Student: The target is 8-oxo-dGTP diphosphatase from Bacteroidota.

Target sequence: MYIPILVTAAIIKKESKILIGKRAPNRHLAGYWEFPGGKMETGETPQECLKREIKEELGIIIKVNDFFMENEHQYDQKMIYLKAFECEYVSGEIVLKDHDQIEWVEVSEFVNFEFAAADIPFINALNGE

Starting nanobody, numbered sequentially along the chain: QVQLVESGGGLVQAGGSLRLSCAASGFTLSDYIMAWFRRAPGKEREFVAAIDEGWGGTFYTDSVKGRFTISRDHAKNTVSLQMNSLRPEDTAVYYCAAIRYDKDQDEPTYYWGQGTRVTVSA

Here is the predicted structure of the unmutated complex.
């Protein structure tokens, strides 16, 4: 039975850097880096989901700006649809709950990190591809 | 109480069209992913189409893309499935479903209608 799984991702900017997080050991794809976000709850918009997920996962407040890109990723019997949004860091101290580490990085530094497969199209687009 | 009632099923010749309707009561459509599933004779129930207002999009299984269109009508609290270019392999009982992902749950909650039969003759 294949229903869509709707996931959001936040490309959170602070000055010239973008926030990435390393997935915690107890998560699927542990050790890979990703743009933070999460699965949508029914009845919310992607923007509402991002604000909620980022607050829950990292304890910070963001402003959700323009839609950046969407991607679909198939695994086994499920289809995941991802929407990424440009976001701005607004306030708060990061408290890690679902990530082992976080880094604020320049786009030129992405080569130093191994990203989850579903996020690769976003990495390519940010690199001008 | 979440209740879903399908209608619009029937017998149609291959190449024909049919429009299914799902009347929803006890909830607001936008609070759920609304979907159609179908069960062909001797087969398991399979996903056909879904619509999610928050996401602002529709989703289809490959075999119906370009032929079927899911839509909703908030005033009537109904979800419809327009089925064009029907084929004998589309013969099935079609079920409306309301699907909810709640926080801290790994699996969605499904609410099912009782189904409406569609038969596509050669």
């Amino acid at each position: 039975m294949y229903i869509p799984i709707l996931v959001t991702a936040a490309i959170i900017k602070k000055e010239s850097k973008i926030l990435i997080g390393k997935r915690a050991p107890n998560r699927h794809l542990a050790g890979y880096w990703e743009f933070p976000g999460g699965k949508m709850e029914t009845g919310e918009t992607p923007q509402e989901c991002l604000k909620r997920e980022i607050k829950e996962e990292l304890g910070i407040i963001i402003k959700v700006n323009d839609f950046f890109m969407e991607n679909e990723h198939q695994y086994d019997q499920k289809m995941i649809y991802l929407k990424a949004f440009e976001c701005e860091y607004v306030s708060g101290e990061i408290v890690l709950k679902d990530h082992d580490q976080i880094e604020w990085v320049e786009v030129s530094e992405f080569v130093n990190f191994e990203f989850a497969a579903a996020d690769i199209p976003f990495i390519n687009a940010l690199n001008g591809e | 109480q979440v209740q879903l009632v399908e209608s619009g099923g029937g017998l149609v010749q291959a190449g024909g069209s049919l429009r299914l309707s799902c009347a929803a009561s006890g909830f607001t459509l936008s609070d759920y992913i609304m979907a159609w599933f179908r069960r062909a004779p001797g087969k398991e129930r399979e996903f056909v189409a879904a619509i999610d207002e928050g996401w602002g999009g529709t989703f289809y299984t490959d075999s119906v893309k370009g032929r079927f269109t899911i839509s909703r009508d908030h005033a009537k609290n109904t979800v419809s499935l327009q089925m064009n270019s029907l084929r004998p392999e589309d013969t099935a009982v079609y079920y409306c479903a309301a699907i909810r992902y709640d926080k801290d749950q790994d699996e969605p909650t499904y609410y099912w209608g009782q189904g409406t039969r569609v038969t596509v003759s050669a």

Tutor: All structures and binding changes here are computational predictions, not experimental observations.

Student: Is binding better after Y to W at position 110 of the binder, or not?

Tutor: Not better; it is predicted to be about unchanged. In CDR3, Y110 only grazes target I3, while tryptophan rests against it. The fuller contact brings no evident benefit, so the starting design remains our baseline.

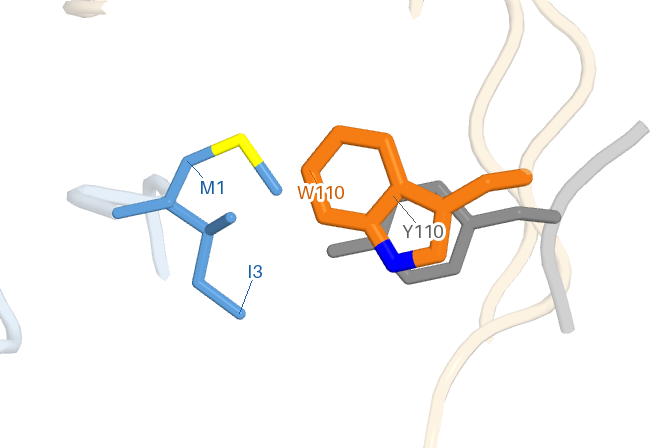
Y to W at position 110 near target M1 and I3, with the old side chain gray, the new one orange and target residues blue. These views use one predicted model apiece and draw its polar contacts as dashes; the discussion ignores those that don't recur across predictions.

Student: What is the expected effect of F to Y at position 59?

Tutor: It is expected to diminish binding. F59 in CDR2 lies against target P4, L6 and Y81. The tyrosine design cannot be placed reliably, so its contacts are unknown, but a hydroxyl may suit this largely nonpolar patch poorly. F59 stays.

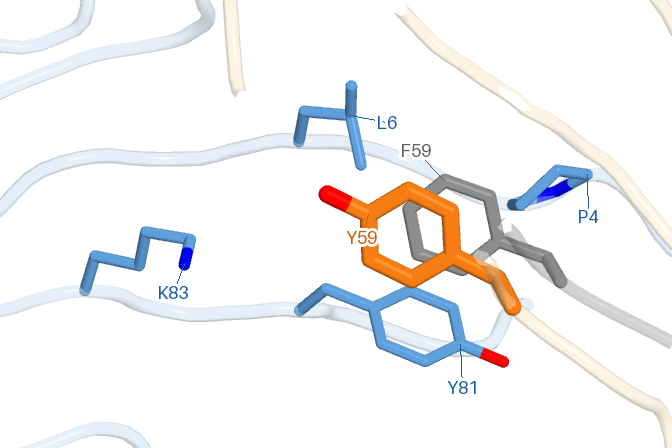
F to Y at position 59, with target P4, L6, Y81 and K83.

Student: Does Y to H at position 101 make the association less stable?

Tutor: No, modelled stability is about the same, and the baseline stands. Y101 in CDR3 touches target I3 and K39, and its backbone hydrogen-bonds to that of target T42. Histidine gives up the I3 and K39 contacts but adds hydrogen bonding to T42, perhaps an even trade. Binder R45 also meets target M1.

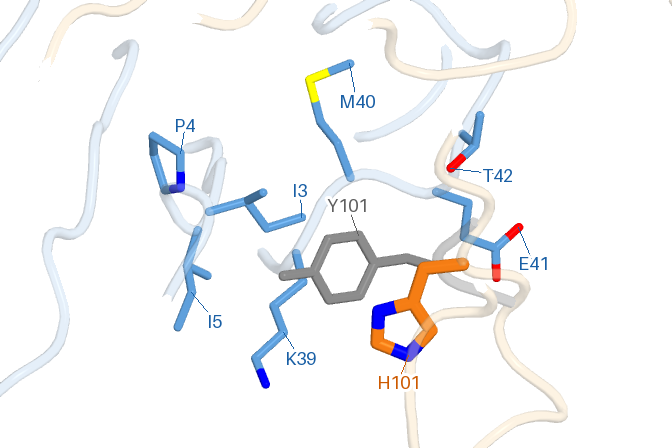
Y to H at position 101, with target I3, K39 and T42.

Student: If the baseline acquires S to L at position 30, which way would binding move?

Tutor: Probably nowhere; the prediction stays flat. Either residue at this CDR1 position only brushes target G43, so leucine seems to have little to bury itself against. S30 stays.

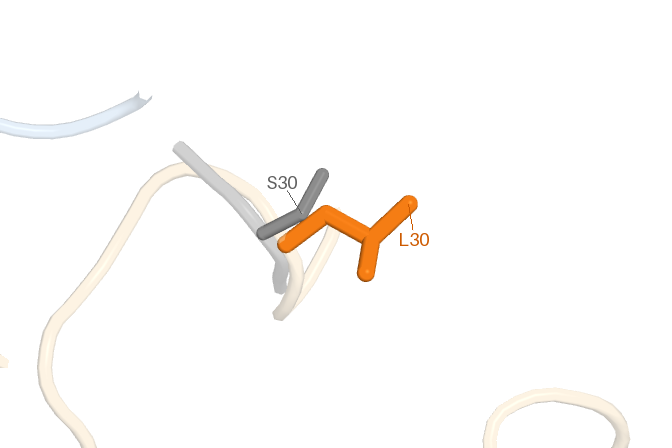
S to L at position 30, with no target residue close enough to draw.

Student: Does binding rise after W to M at position 55?

Tutor: No, predicted binding falls sharply. W55 in CDR2 contacts target L6, M40, Y81, L82 and K83, with a backbone hydrogen bond to K83. The methionine design has no dependable structure. A thin, flexible chain probably cannot replace the broad ring, which we keep.

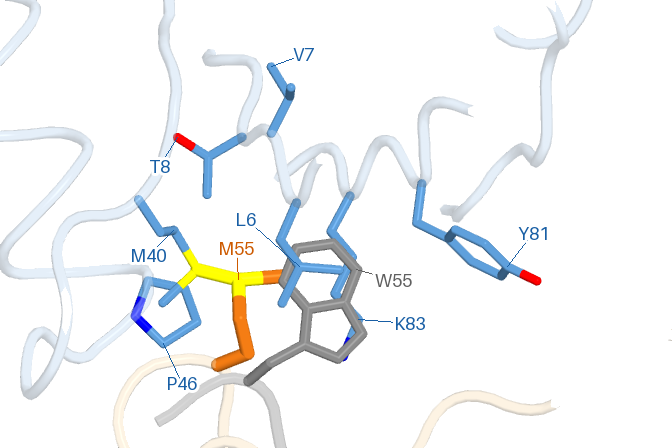
W to M at position 55, with target L6, M40, Y81 and K83.

Student: Would swapping the baseline for the design with Y to I at position 101 improve our binder?

Tutor: No, it is computed to be a lateral change, so tyrosine stays. Isoleucine keeps the backbone pairing with target T42 and adds hydrogen bonding there, while losing target I3 and K39. An aromatic ring appears dispensable here.

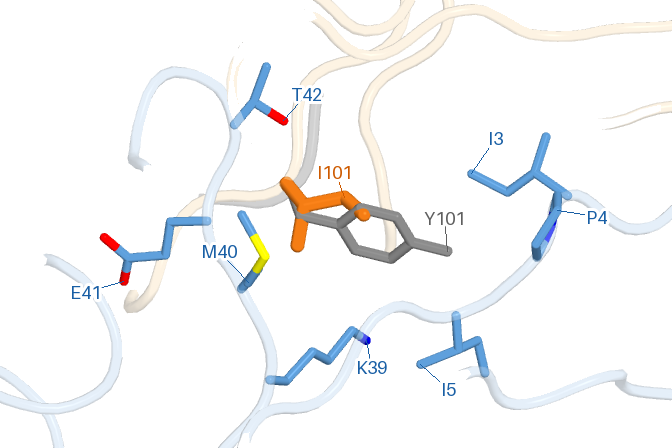
Y to I at position 101, with target I3, K39 and T42.

Student: Is binding better after I to H at position 33?

Tutor: No, it is predicted to be much worse, and the substitution is dropped. I33 in CDR1 makes only glancing contact with target T42, and the histidine design yields no trustworthy arrangement. A rigid polar ring may fit badly, though so faint a contact doesn't explain the size of the loss.

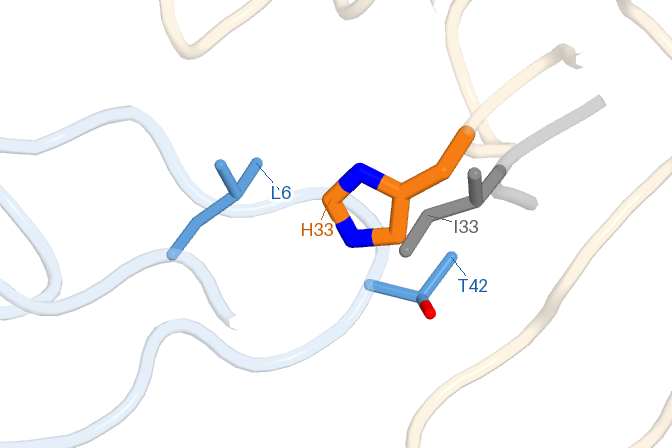
I to H at position 33, with target L6 and T42.

Student: In short, what should Y to V at position 101 do to binding?

Tutor: It is expected to enhance binding, and this design becomes the baseline. Valine sheds tyrosine's contacts with target I3 and K39, keeps the backbone pairing with target T42 and adds hydrogen bonding to it. Histidine and isoleucine do that too without benefit, so valine's smaller size may be what suits this spot.

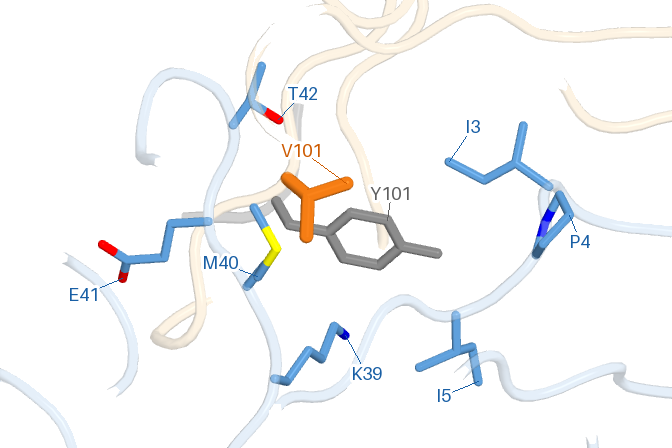
Y to V at position 101, with target I3, K39 and T42.

Student: Does D to R at position 102 destabilize the association?

Tutor: No, the modelled association becomes more stable, and R102 joins V101 in the baseline. The CDR3 aspartate skims target E41, while arginine lightly touches both E41 and target K39. Replacing a negative charge with a positive one beside a glutamate plausibly helps, although no salt bridge appears.

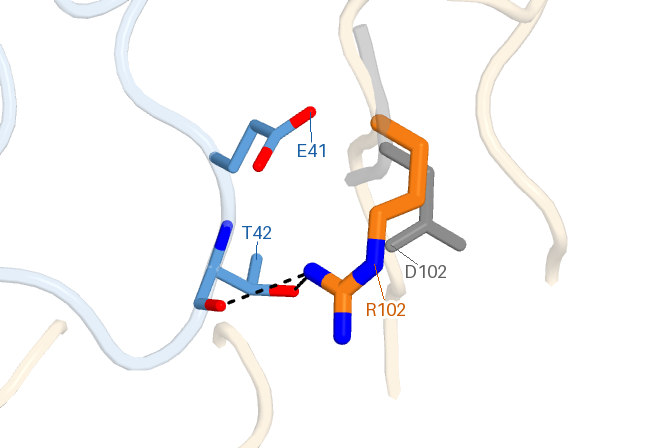
D to R at position 102, with target E41 and T42.

Student: Suppose the baseline acquires D to S at position 31. Where does binding go?

Tutor: Most likely nowhere, by the prediction. D31 in CDR1 makes a backbone hydrogen bond to target T42, whereas serine just grazes target T42 and G43. That bond seems to contribute little. D31 stays.

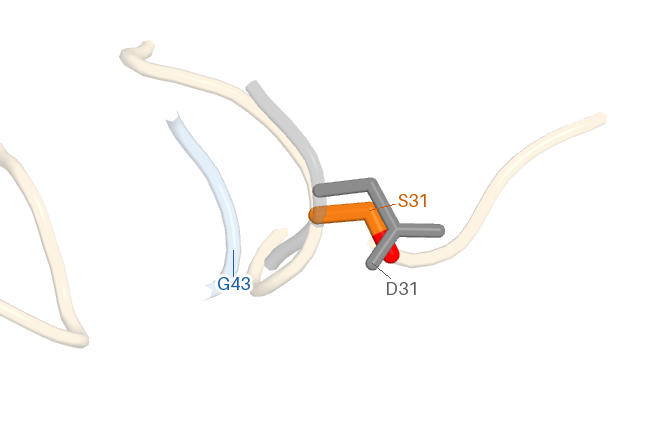
D to S at position 31, with target G43.

Student: Tell me whether binding rises after D to G at position 52.

Tutor: No, computed binding falls steeply, so D52 stays. This CDR2 residue sits against target L6, while glycine holds no lasting contact. Binder I33, F47 and W55 also lose target T42, Y2 and L82, respectively, and binder D62 comes near the like-charged target E72. The aspartate may support the loop shape that positions its neighbours.

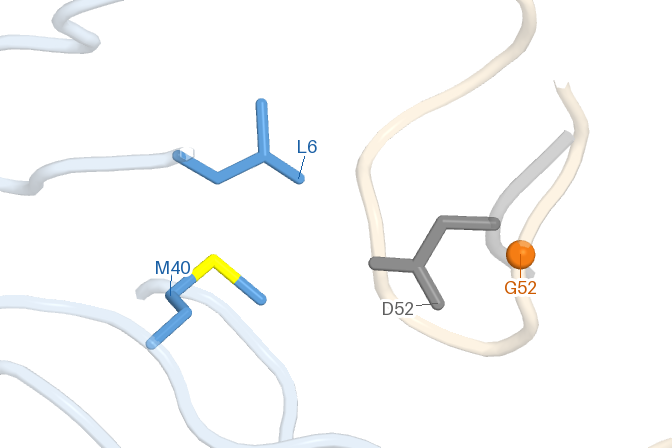
D to G at position 52, with target L6 and M40.

Student: Would the design with V to K at position 101 improve on the baseline?

Tutor: No, it is a predicted setback. In the current baseline, valine nestles against target K39 and T42. Lysine preserves the hydrogen bonds to T42 but loses that packing. Binder W55 gains target V7, yet binder I33 and P108 lose target T42 and I3. A long, charged chain seems to fit less well, so V101 stays.

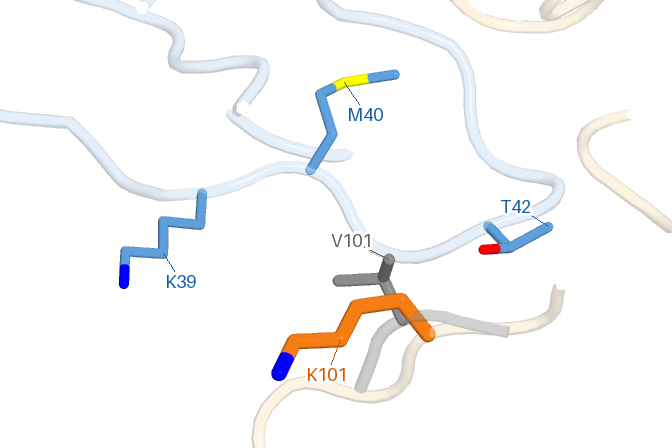
V to K at position 101, with target K39, M40 and T42.

Student: On this baseline, is binding better after F to Y at position 59, or not?

Tutor: It is predicted to be far worse. Tyrosine meets the same target P4, L6 and Y81 as phenylalanine, but binder F47 loses target Y2 and binder P108 loses target I3. Accommodating the hydroxyl may shift the binder or cost it favorable contact with water. F59 stays.

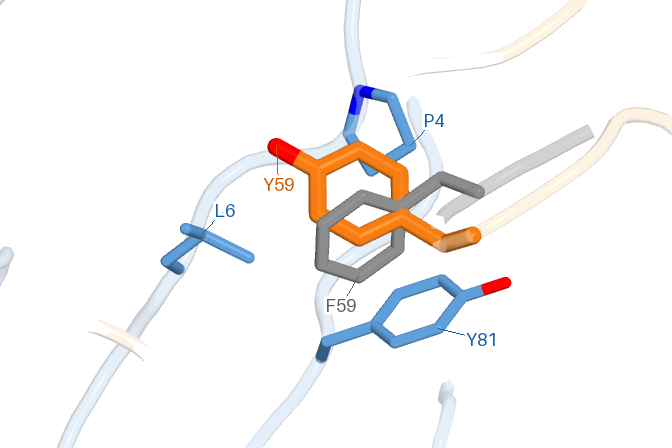
F to Y at position 59, with target P4, L6 and Y81.

Student: What effect is expected from I to M at position 33?

Tutor: Stronger binding is expected, and M33 enters the baseline. Isoleucine by now leans on target T42; methionine instead reaches target L6, while binder F47 loses target Y2. A flexible, nonpolar chain may settle against that leucine in a way neither branched isoleucine nor polar histidine can.

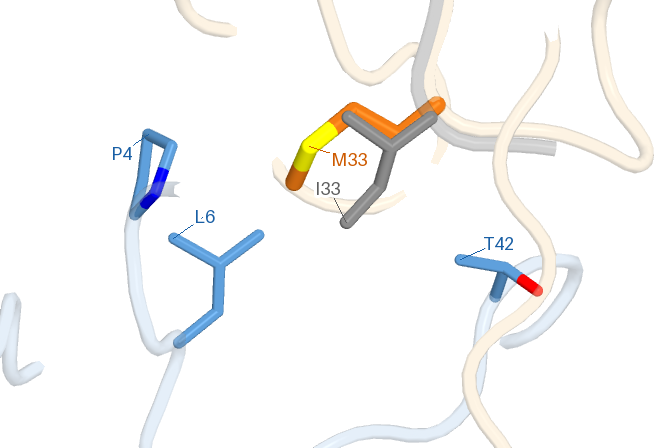
I to M at position 33, with target P4, L6 and T42.

Student: Does V to H at position 101 make the association less stable?

Tutor: Yes, it is modelled as less stable, so valine stays. Histidine retains the hydrogen bonds to target T42 but lacks valine's close fit against it. This agrees with histidine only matching tyrosine earlier.

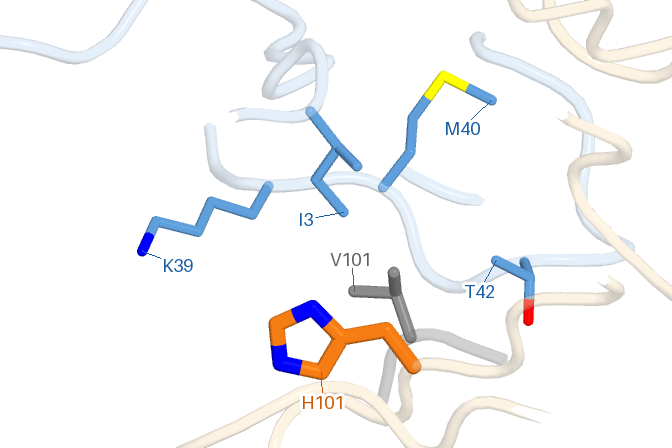
V to H at position 101, with target I3, K39, M40 and T42.

Student: If the baseline takes I to S at position 99, which direction would binding move?

Tutor: Far downward, by the prediction. I99 in CDR3 presses against target I3, while serine scarcely reaches I3 or target T42. Binder V101, K103 and P108 lose packing with target T42, E53 and I3, respectively. New contacts from binder A50, W55 and R100 to target P4, E70 and T42 apparently cannot replace a hydrophobic anchor. I99 stays.

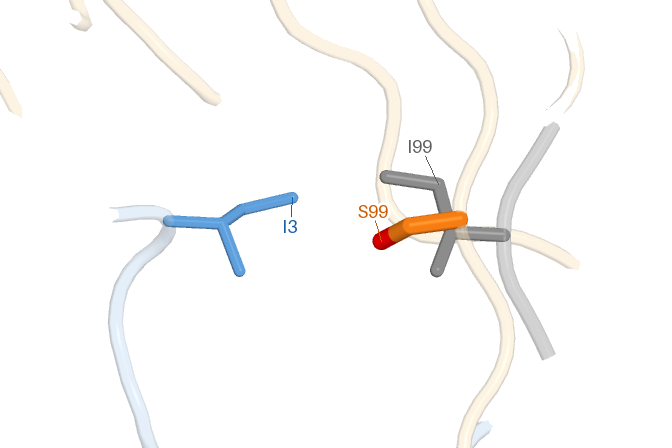
I to S at position 99, with target I3.

Student: Which design is best overall?

Tutor: The one combining I to M at position 33, Y to V at position 101 and D to R at position 102. It is predicted to bind far better than the start, with a confidently modelled interface.

Its sequence: QVQLVESGGGLVQAGGSLRLSCAASGFTLSDYMMAWFRRAPGKEREFVAAIDEGWGGTFYTDSVKGRFTISRDHAKNTVSLQMNSLRPEDTAVYYCAAIRVRKDQDEPTYYWGQGTRVTVSA

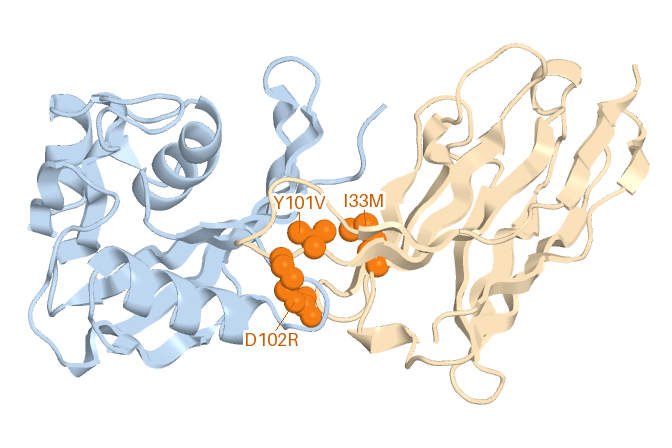
The final complex, with the target pale blue, the binder pale orange and side chains that differ from the start as orange spheres.

Student: What does this target want from a binder?

Tutor: The predictions favor nonpolar cover for target I3, P4, L6 and Y81, supplied by the binder's broad W55 ring, hydroxyl-free F59, flexible M33 and aliphatic I99, with D52 retained beside target L6. They also favor a compact binder V101 hydrogen-bonded to the backbone of target T42, followed by positive side chains: binder R102 against target E41, and binder K103 forming salt bridges with target E53 and E56.

They disfavor trimming the binder to G52, M55 or S99, adding polarity as H33 or Y59, and replacing V101 with something larger. The substitutions tried at positions 30, 31 and 110 make little predicted difference.